Researcher: The binder covers a patch of loops and a short helical stretch on a bacterial VOC domain-containing protein.

The target sequence is: MKRQDDQPPQATSGWGWRYHHTGIPTRQKRNGERYLPEFKMYVSGFPESPYGIEWMRFEPGSPISELVQTVPHLAFEVDDLDGALEGKQILTAPCSPSSGVTVAMIIDNGCPIELLEFKRSD

The starting minibinder, 89 residues long, is: SVQAELDRRIDALAEEYARADLTWDEKQNAKYVLETLRRLLRGEIRSAERRERLIRILRHALEYMDPDIGRVLGELYDEVVAEVRRQAQ

This is the structural model for those sequences.
């Protein structure tokens, strides 16, 4: 029987999406956490990770989706967010949490997938 | 005019949902739908291909919203899309 995981996933091999990070929820406090007050969450690890691992710890009352608080998510950079969203189950519609980036979340196979579009020259 | 009436309805719903007791995702999703409908209605999306993609994206976003919000926004969506397409003829 041929291994089914020998084939690269379509997003990176066929659609031109580029891996950006993996967000992993944790209840464990970690050294070097940065607090995001608007989301009542702590983030850590990403600046030091060559593999893009970002740990997320949420306070009670965080406004972030329960799915994102409990299931790891994959994040991809995309060149055309509108095109990437077509036909997808949208969890969080596009928003710009900071200048120069637009972010959306979709759901695939029960997993949240983050899509990032960084502003390019017109 | 139809455009002016639809624009007022978009503004009214945007104000209502901004104040509502909704989750952050629900507020963001409603905001996105209403802001995108407003941009479409005002002719700010000049590419016909991009307009049609946004119309399809909005339909999918509405499918996954709270049913009551999705129904209200869906009725407005139908009227806005009809007006946008009428203006493009």
């Amino acid at each position: 029987m041929k291994r089914q995981d020998d084939q690269p996933p379509q997003a990176t091999s066929g659609w031109g999406w580029r891996y950006h990070h993996t967000g992993i929820p944790t209840r464990q406090k970690r050294n070097g956490e940065r607090y995001l007050p608007e989301f009542k969450m702590y983030v850590s690890g990403f600046p030091e990770s060559p593999y893009g691992i970002e740990w997320m710890r949420f306070e009670p009352g965080s406004p972030i989706s329960e799915l994102v608080q409990t299931v790891p998510h994959l994040a991809f950079e995309v060149d055309d967010l509108d095109g990437a969203l077509e036909g997808k189950q949208i969890l969080t519609a596009p928003c710009s949490p900071s200048s120069g980036v637009t972010v959306a979340m979709i759901i695939d196979n029960g997993c949240p997938i983050e899509l990032l579009e960084f502003k390019r020259s017109d | 005019s139809v455009q002016a009436e639809l624009d007022r309805r978009i503004d009214a719903l945007a104000e209502e949902y901004a104040r509502a007791d909704l989750t952050w995702d629900e507020k963001q999703n409603a905001k996105y739908v209403l802001e995108t409908l407003r941009r479409l209605l005002r002719g700010e999306i000049r590419s016909a291909e991009r307009r049609e993609r946004l119309i399809r994206i909005l339909r999918h976003a509405l499918e996954y919203m709270d049913p009551d919000i999705g129904r209200v926004l869906g009725e407005l969506y139908d009227e806005v899309v009809a007006e946008v397409r009428r203006q493009a003829q």

How do they meet?

Modeller: Binder helix 2 lies along the target loop from Leu91 to Cys95, while helix 3 faces the target's acidic Asp80, Asp82 and Glu86. All structures and outcomes here are predictions, with no measured affinities behind them. Each variant is built on and compared with the reference, the best design so far.

Researcher: Binder Tyr32 rests against target Ala93 and Pro94. What does Y32K do?

Modeller: It ranks far lower, and no reliable bound arrangement emerges. A flexible, charged lysine is probably a poor substitute for a ring on that nonpolar patch.

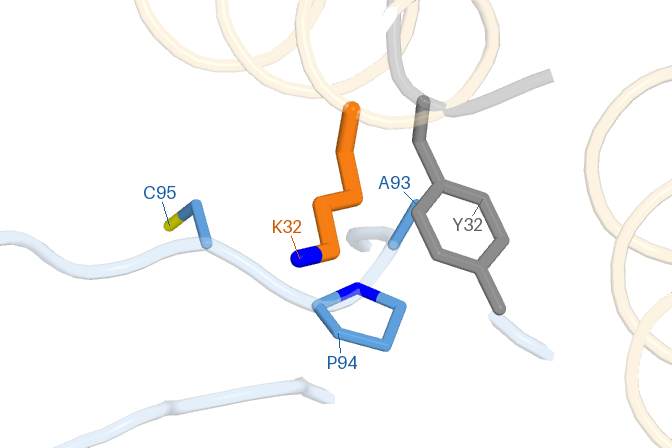
Y32K is shown with the old side chain gray, the new one orange, and target Ala93, Pro94 and Cys95 blue. Here and below, any dashes link polar atoms that lie close in one sampled model; a bond that most other predictions lack is treated as absent in the text.

Researcher: And R19A? Arg19, in binder helix 1, has no consistent target contact.

Modeller: The ranking is about level, so the reference stays. Alanine also lacks a steady partner, which likely explains the indifference.

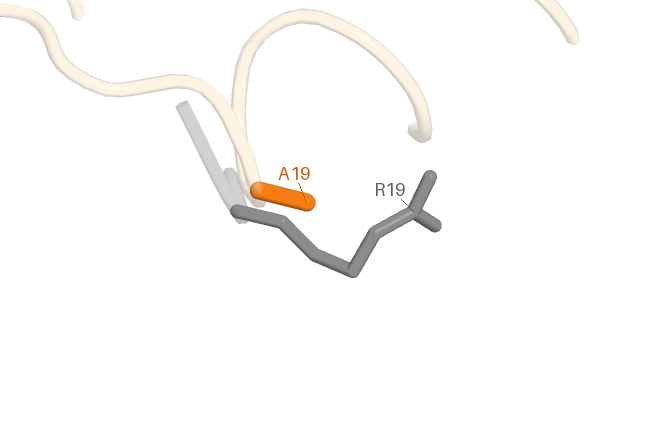
R19A is shown, with no target residue near enough to draw.

Researcher: Binder Arg56 forms a salt bridge with target Glu86. How does R56K fare?

Modeller: It comes out behind in the prediction. Lysine keeps the charge but holds no lasting contact, suggesting that the bridge needs arginine's reach or its broad hydrogen-bonding tip.

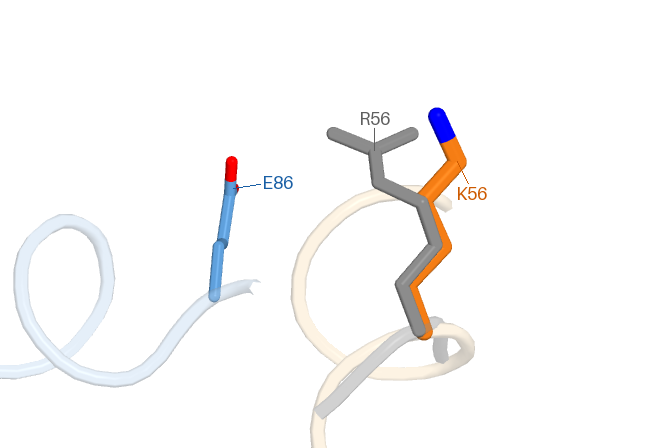
R56K appears with target Glu86.

Researcher: What about I57A, where binder Ile57 sits against target Asp82, Leu85 and Glu86?

Modeller: The calculation disfavors it, and the binder cannot be placed with confidence. Alanine may be too small to cover the target's hydrophobic Leu85.

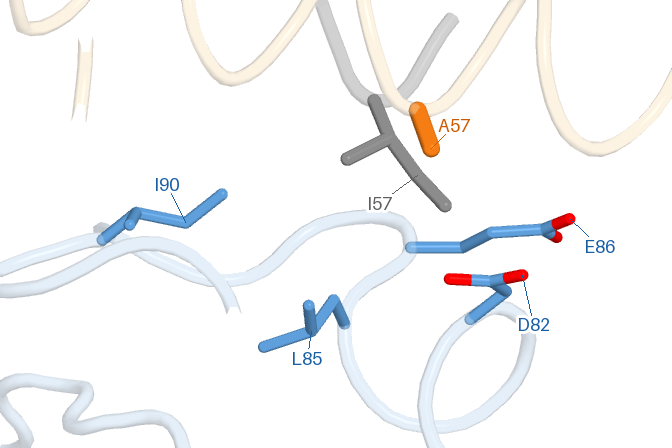
I57A is drawn beside target Asp82, Leu85, Glu86 and Ile90.

Researcher: Y32W+I57V changes both that isoleucine and the binder ring on target Ala93 and Pro94. What happens?

Modeller: The pair ranks higher and becomes the reference. Binder Trp32 keeps the ring's partners, Val57 retains target Leu85 and Glu86 but loses Asp82, and binder Asp25 now nestles against target Thr92. The broader ring may cover the proline better, though neither replacement can be credited from this pair.

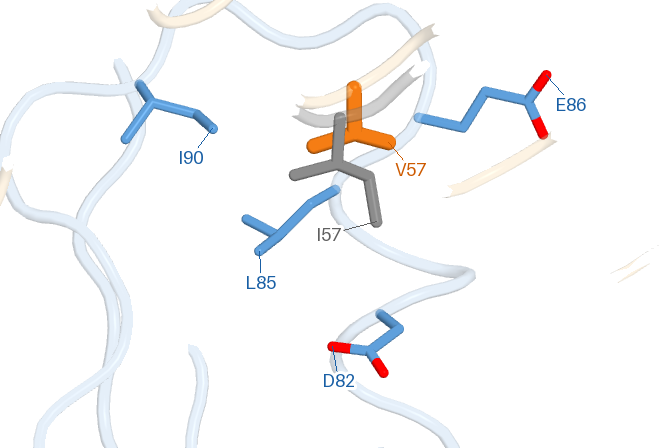
The I57V replacement is shown with target Asp82, Leu85, Glu86 and Ile90.

Researcher: Binder Asp25 hydrogen-bonds to target Thr92, and binder Arg56 pairs with target Glu86. How does D25V+R56N compare?

Modeller: It falls far behind in the prediction, with no dependable placement. Valine's side chain cannot hydrogen-bond, and asparagine is short and neutral, so either or both could be responsible.

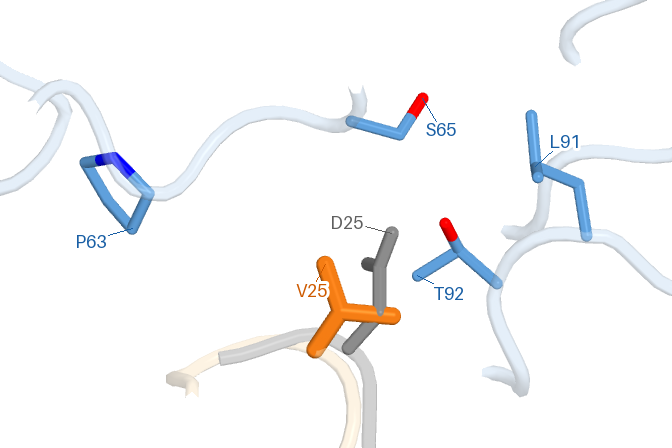
D25V appears with target Pro63, Ser65, Leu91 and Thr92.

Researcher: What of H60E? Binder His60 only grazes target Gly87 and Lys88.

Modeller: That variant ranks lower. Binder Glu60 leans on target Gly87, the contacts of binder Arg53 and Arg56 shift, and binder Asp25 loses its close fit against target Thr92. Added negative charge near the target's Glu86 is a plausible cause.

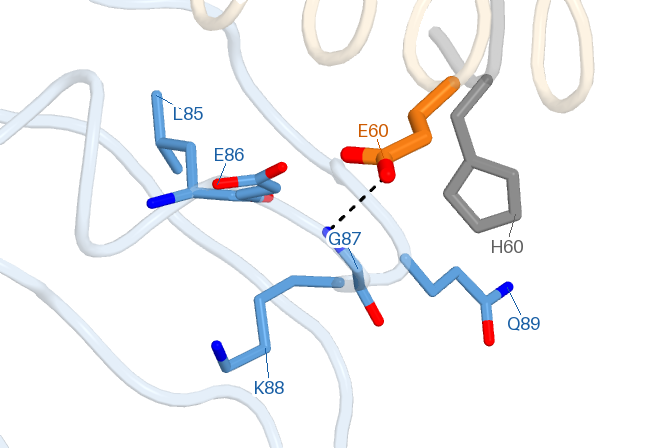
H60E is shown along the target stretch from Leu85 to Gln89.

Researcher: D25H+W32I alters the binder's partner for target Thr92 and its ring over target Ala93 and Pro94. What is the result?

Modeller: It is strongly disfavored by the calculation, and no trustworthy complex results. Losing the ring may hurt, as with Y32K, but the histidine's share cannot be separated here.

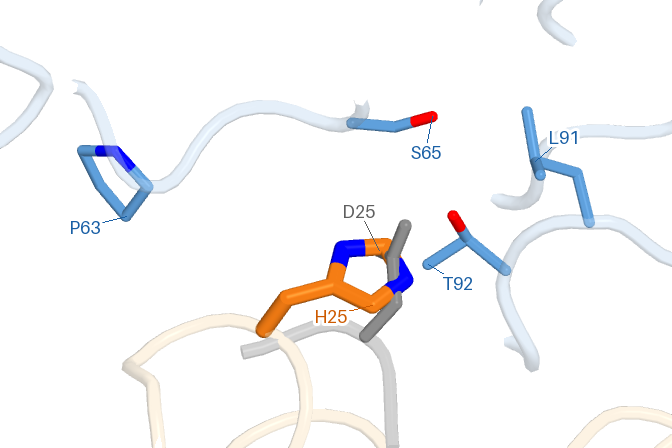
D25H is drawn with target Pro63, Ser65, Leu91 and Thr92.

Researcher: Binder Trp24 touches target Phe39, Pro63, Thr92 and Cys95. What does W24F give?

Modeller: It comes out ahead in the prediction and is carried forward. Binder Phe24 keeps only target Phe39 and Pro63, while binder Gln28 gains contact with target Thr92. The smaller ring may let helix 2 settle more comfortably against the loop.

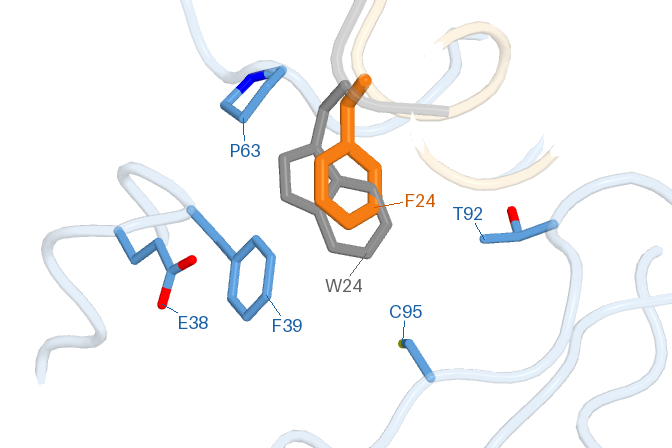
W24F appears among target Glu38, Phe39, Pro63, Thr92 and Cys95.

Researcher: And D25T, at the binder aspartate that bonds to and rests on target Thr92?

Modeller: It ranks much lower. Threonine merely brushes target Ser65, Leu91 and Thr92, and binder Phe24, Gln28 and Asn29 each lose some packing. The aspartate seems to help seat this whole part of the helix.

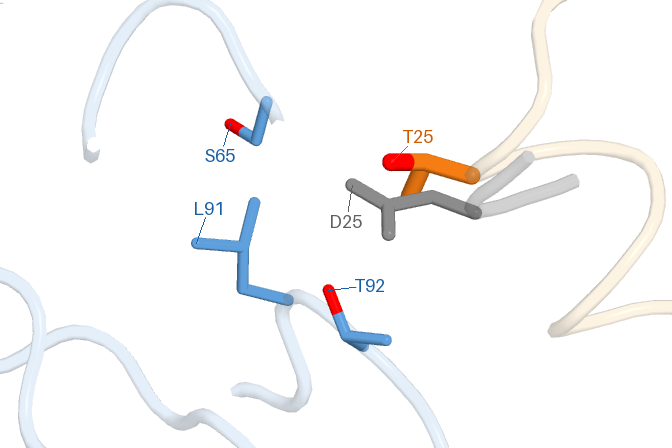
D25T is shown with target Ser65, Leu91 and Thr92.

Researcher: How does D25H do alone, replacing the same partner of target Thr92?

Modeller: The calculation heavily disfavors it. Yet histidine hydrogen-bonds to target Thr92 and the Ser65 backbone, and lies against both residues and Ile64. These contacts do not explain the drop; aspartate's charge or compact shape may matter beyond the bond itself.

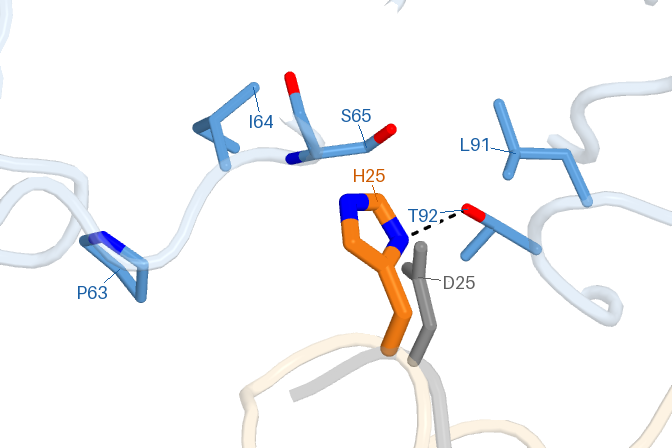
D25H is drawn beside target Pro63, Ile64, Ser65, Leu91 and Thr92.

Researcher: Binder Arg53 makes a salt bridge to target Asp80 and touches Gly83. What follows from R53M?

Modeller: It is favored by the calculation and joins the reference. Methionine gives up the bridge and lies against target Asp82 and Gly83. An exposed salt bridge can be worth little in water, and a nonpolar chain may fit better over the glycine.

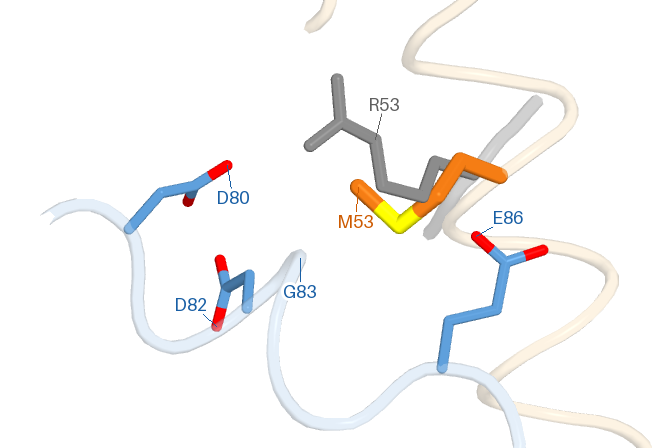
R53M appears with target Asp80, Asp82, Gly83 and Glu86.

Researcher: What about E75R, in binder helix 4, where Glu75 has no stable target partner?

Modeller: It ranks about the same and is not kept. Arginine finds no partner either, so the charge reversal is probably too remote to matter.

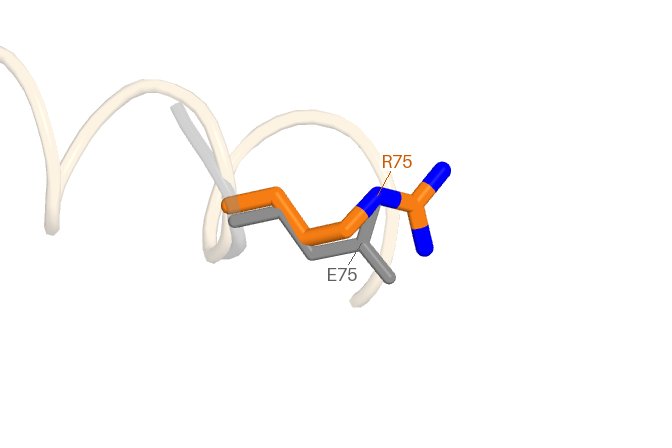
E75R is shown, with no target residue within drawing range.

Researcher: V57I restores the binder's original residue where valine meets target Leu85 and Glu86. Does it matter?

Modeller: The prediction is essentially a tie, so valine stays. Isoleucine touches the same residues, and either branched side chain appears sufficient. That hints that binder Trp32 drove the earlier paired gain, although the background has since changed.

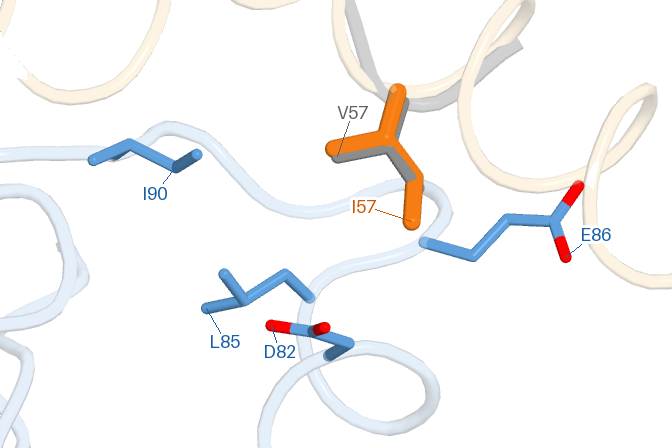
V57I is drawn with target Asp82, Leu85, Glu86 and Ile90.

Researcher: D25L+H60E replaces the binder residues that bond to target Thr92 and skim target Gly87 and Lys88. Where does it land?

Modeller: Far behind in the prediction, with its position on the target uncertain. H60E was already a setback alone, and leucine probably adds to it by removing the aspartate's polar interaction.

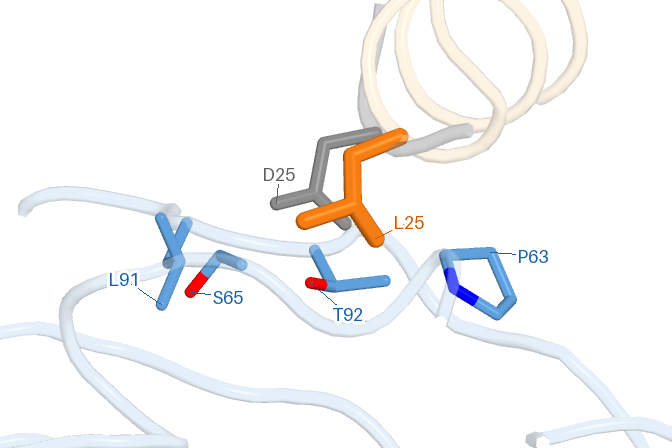
D25L is shown with the variant laid onto the earlier design's pose, beside target Pro63, Ser65, Leu91 and Thr92.

Researcher: And V33F+A61S? Binder Val33 has no persistent target contact, and Ala61 just reaches target Ile90.

Modeller: This variant ranks higher and becomes the reference. Binder Phe33 still has no regular partner on the target, and Ser61 meets target Ile90 only lightly. The contacts leave the gain unexplained, and neither replacement is isolated.

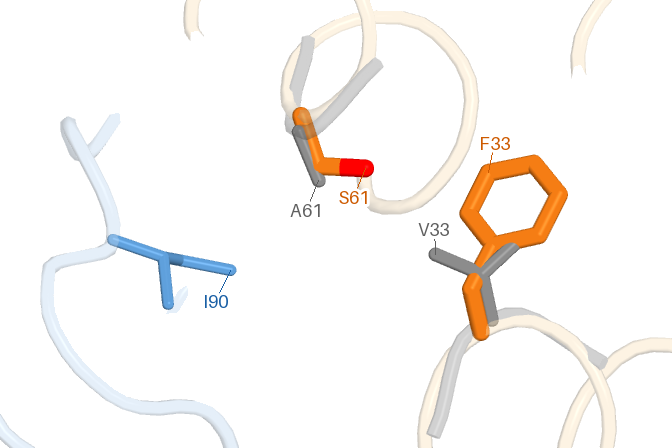
A61S and V33F appear with target Ile90.

Researcher: Which design is best overall?

Modeller: The one carrying W24F+Y32W+V33F+R53M+I57V+A61S. It ranks far higher than the start, and its interface is confidently predicted.

Its sequence is: SVQAELDRRIDALAEEYARADLTFDEKQNAKWFLETLRRLLRGEIRSAERREMLIRVLRHSLEYMDPDIGRVLGELYDEVVAEVRRQAQ

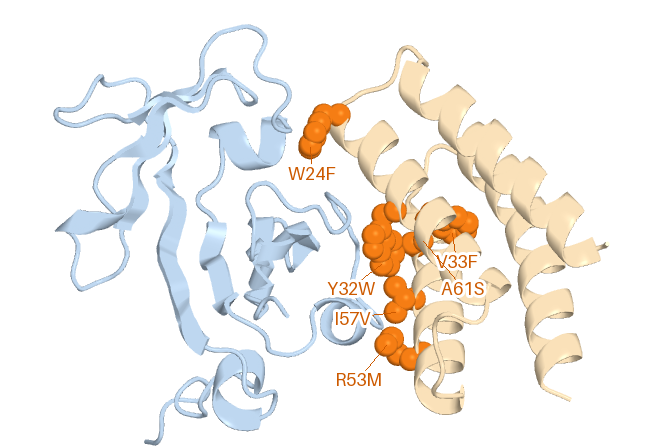
The final complex shows the target pale blue, the binder pale orange, and side chains that differ from the start as orange spheres.

Researcher: What does this target want from a binder?

Modeller: On binder helix 2, the predictions favor Asp25 against target Thr92, an aromatic ring at position 32 over target Ala93 and Pro94, and phenylalanine over tryptophan at 24, beside target Pro63. On helix 3, they favor Arg56 for target Glu86, valine or isoleucine at 57 for target Leu85, and methionine at 53 over target Gly83. Binder Phe33 and Ser61 are favored as a pair.

The final model also has binder Gln28, Asn29 and His60 hydrogen-bonding to the target backbone, and binder Arg39 and Arg50 bridging to target Asp82 and Asp80, though of these only His60 is probed by a replacement. The predictions argue against threonine or histidine at binder position 25, and probably valine or leucine there too. They also disfavor lysine at 32 or 56, alanine at 57 and glutamate at 60.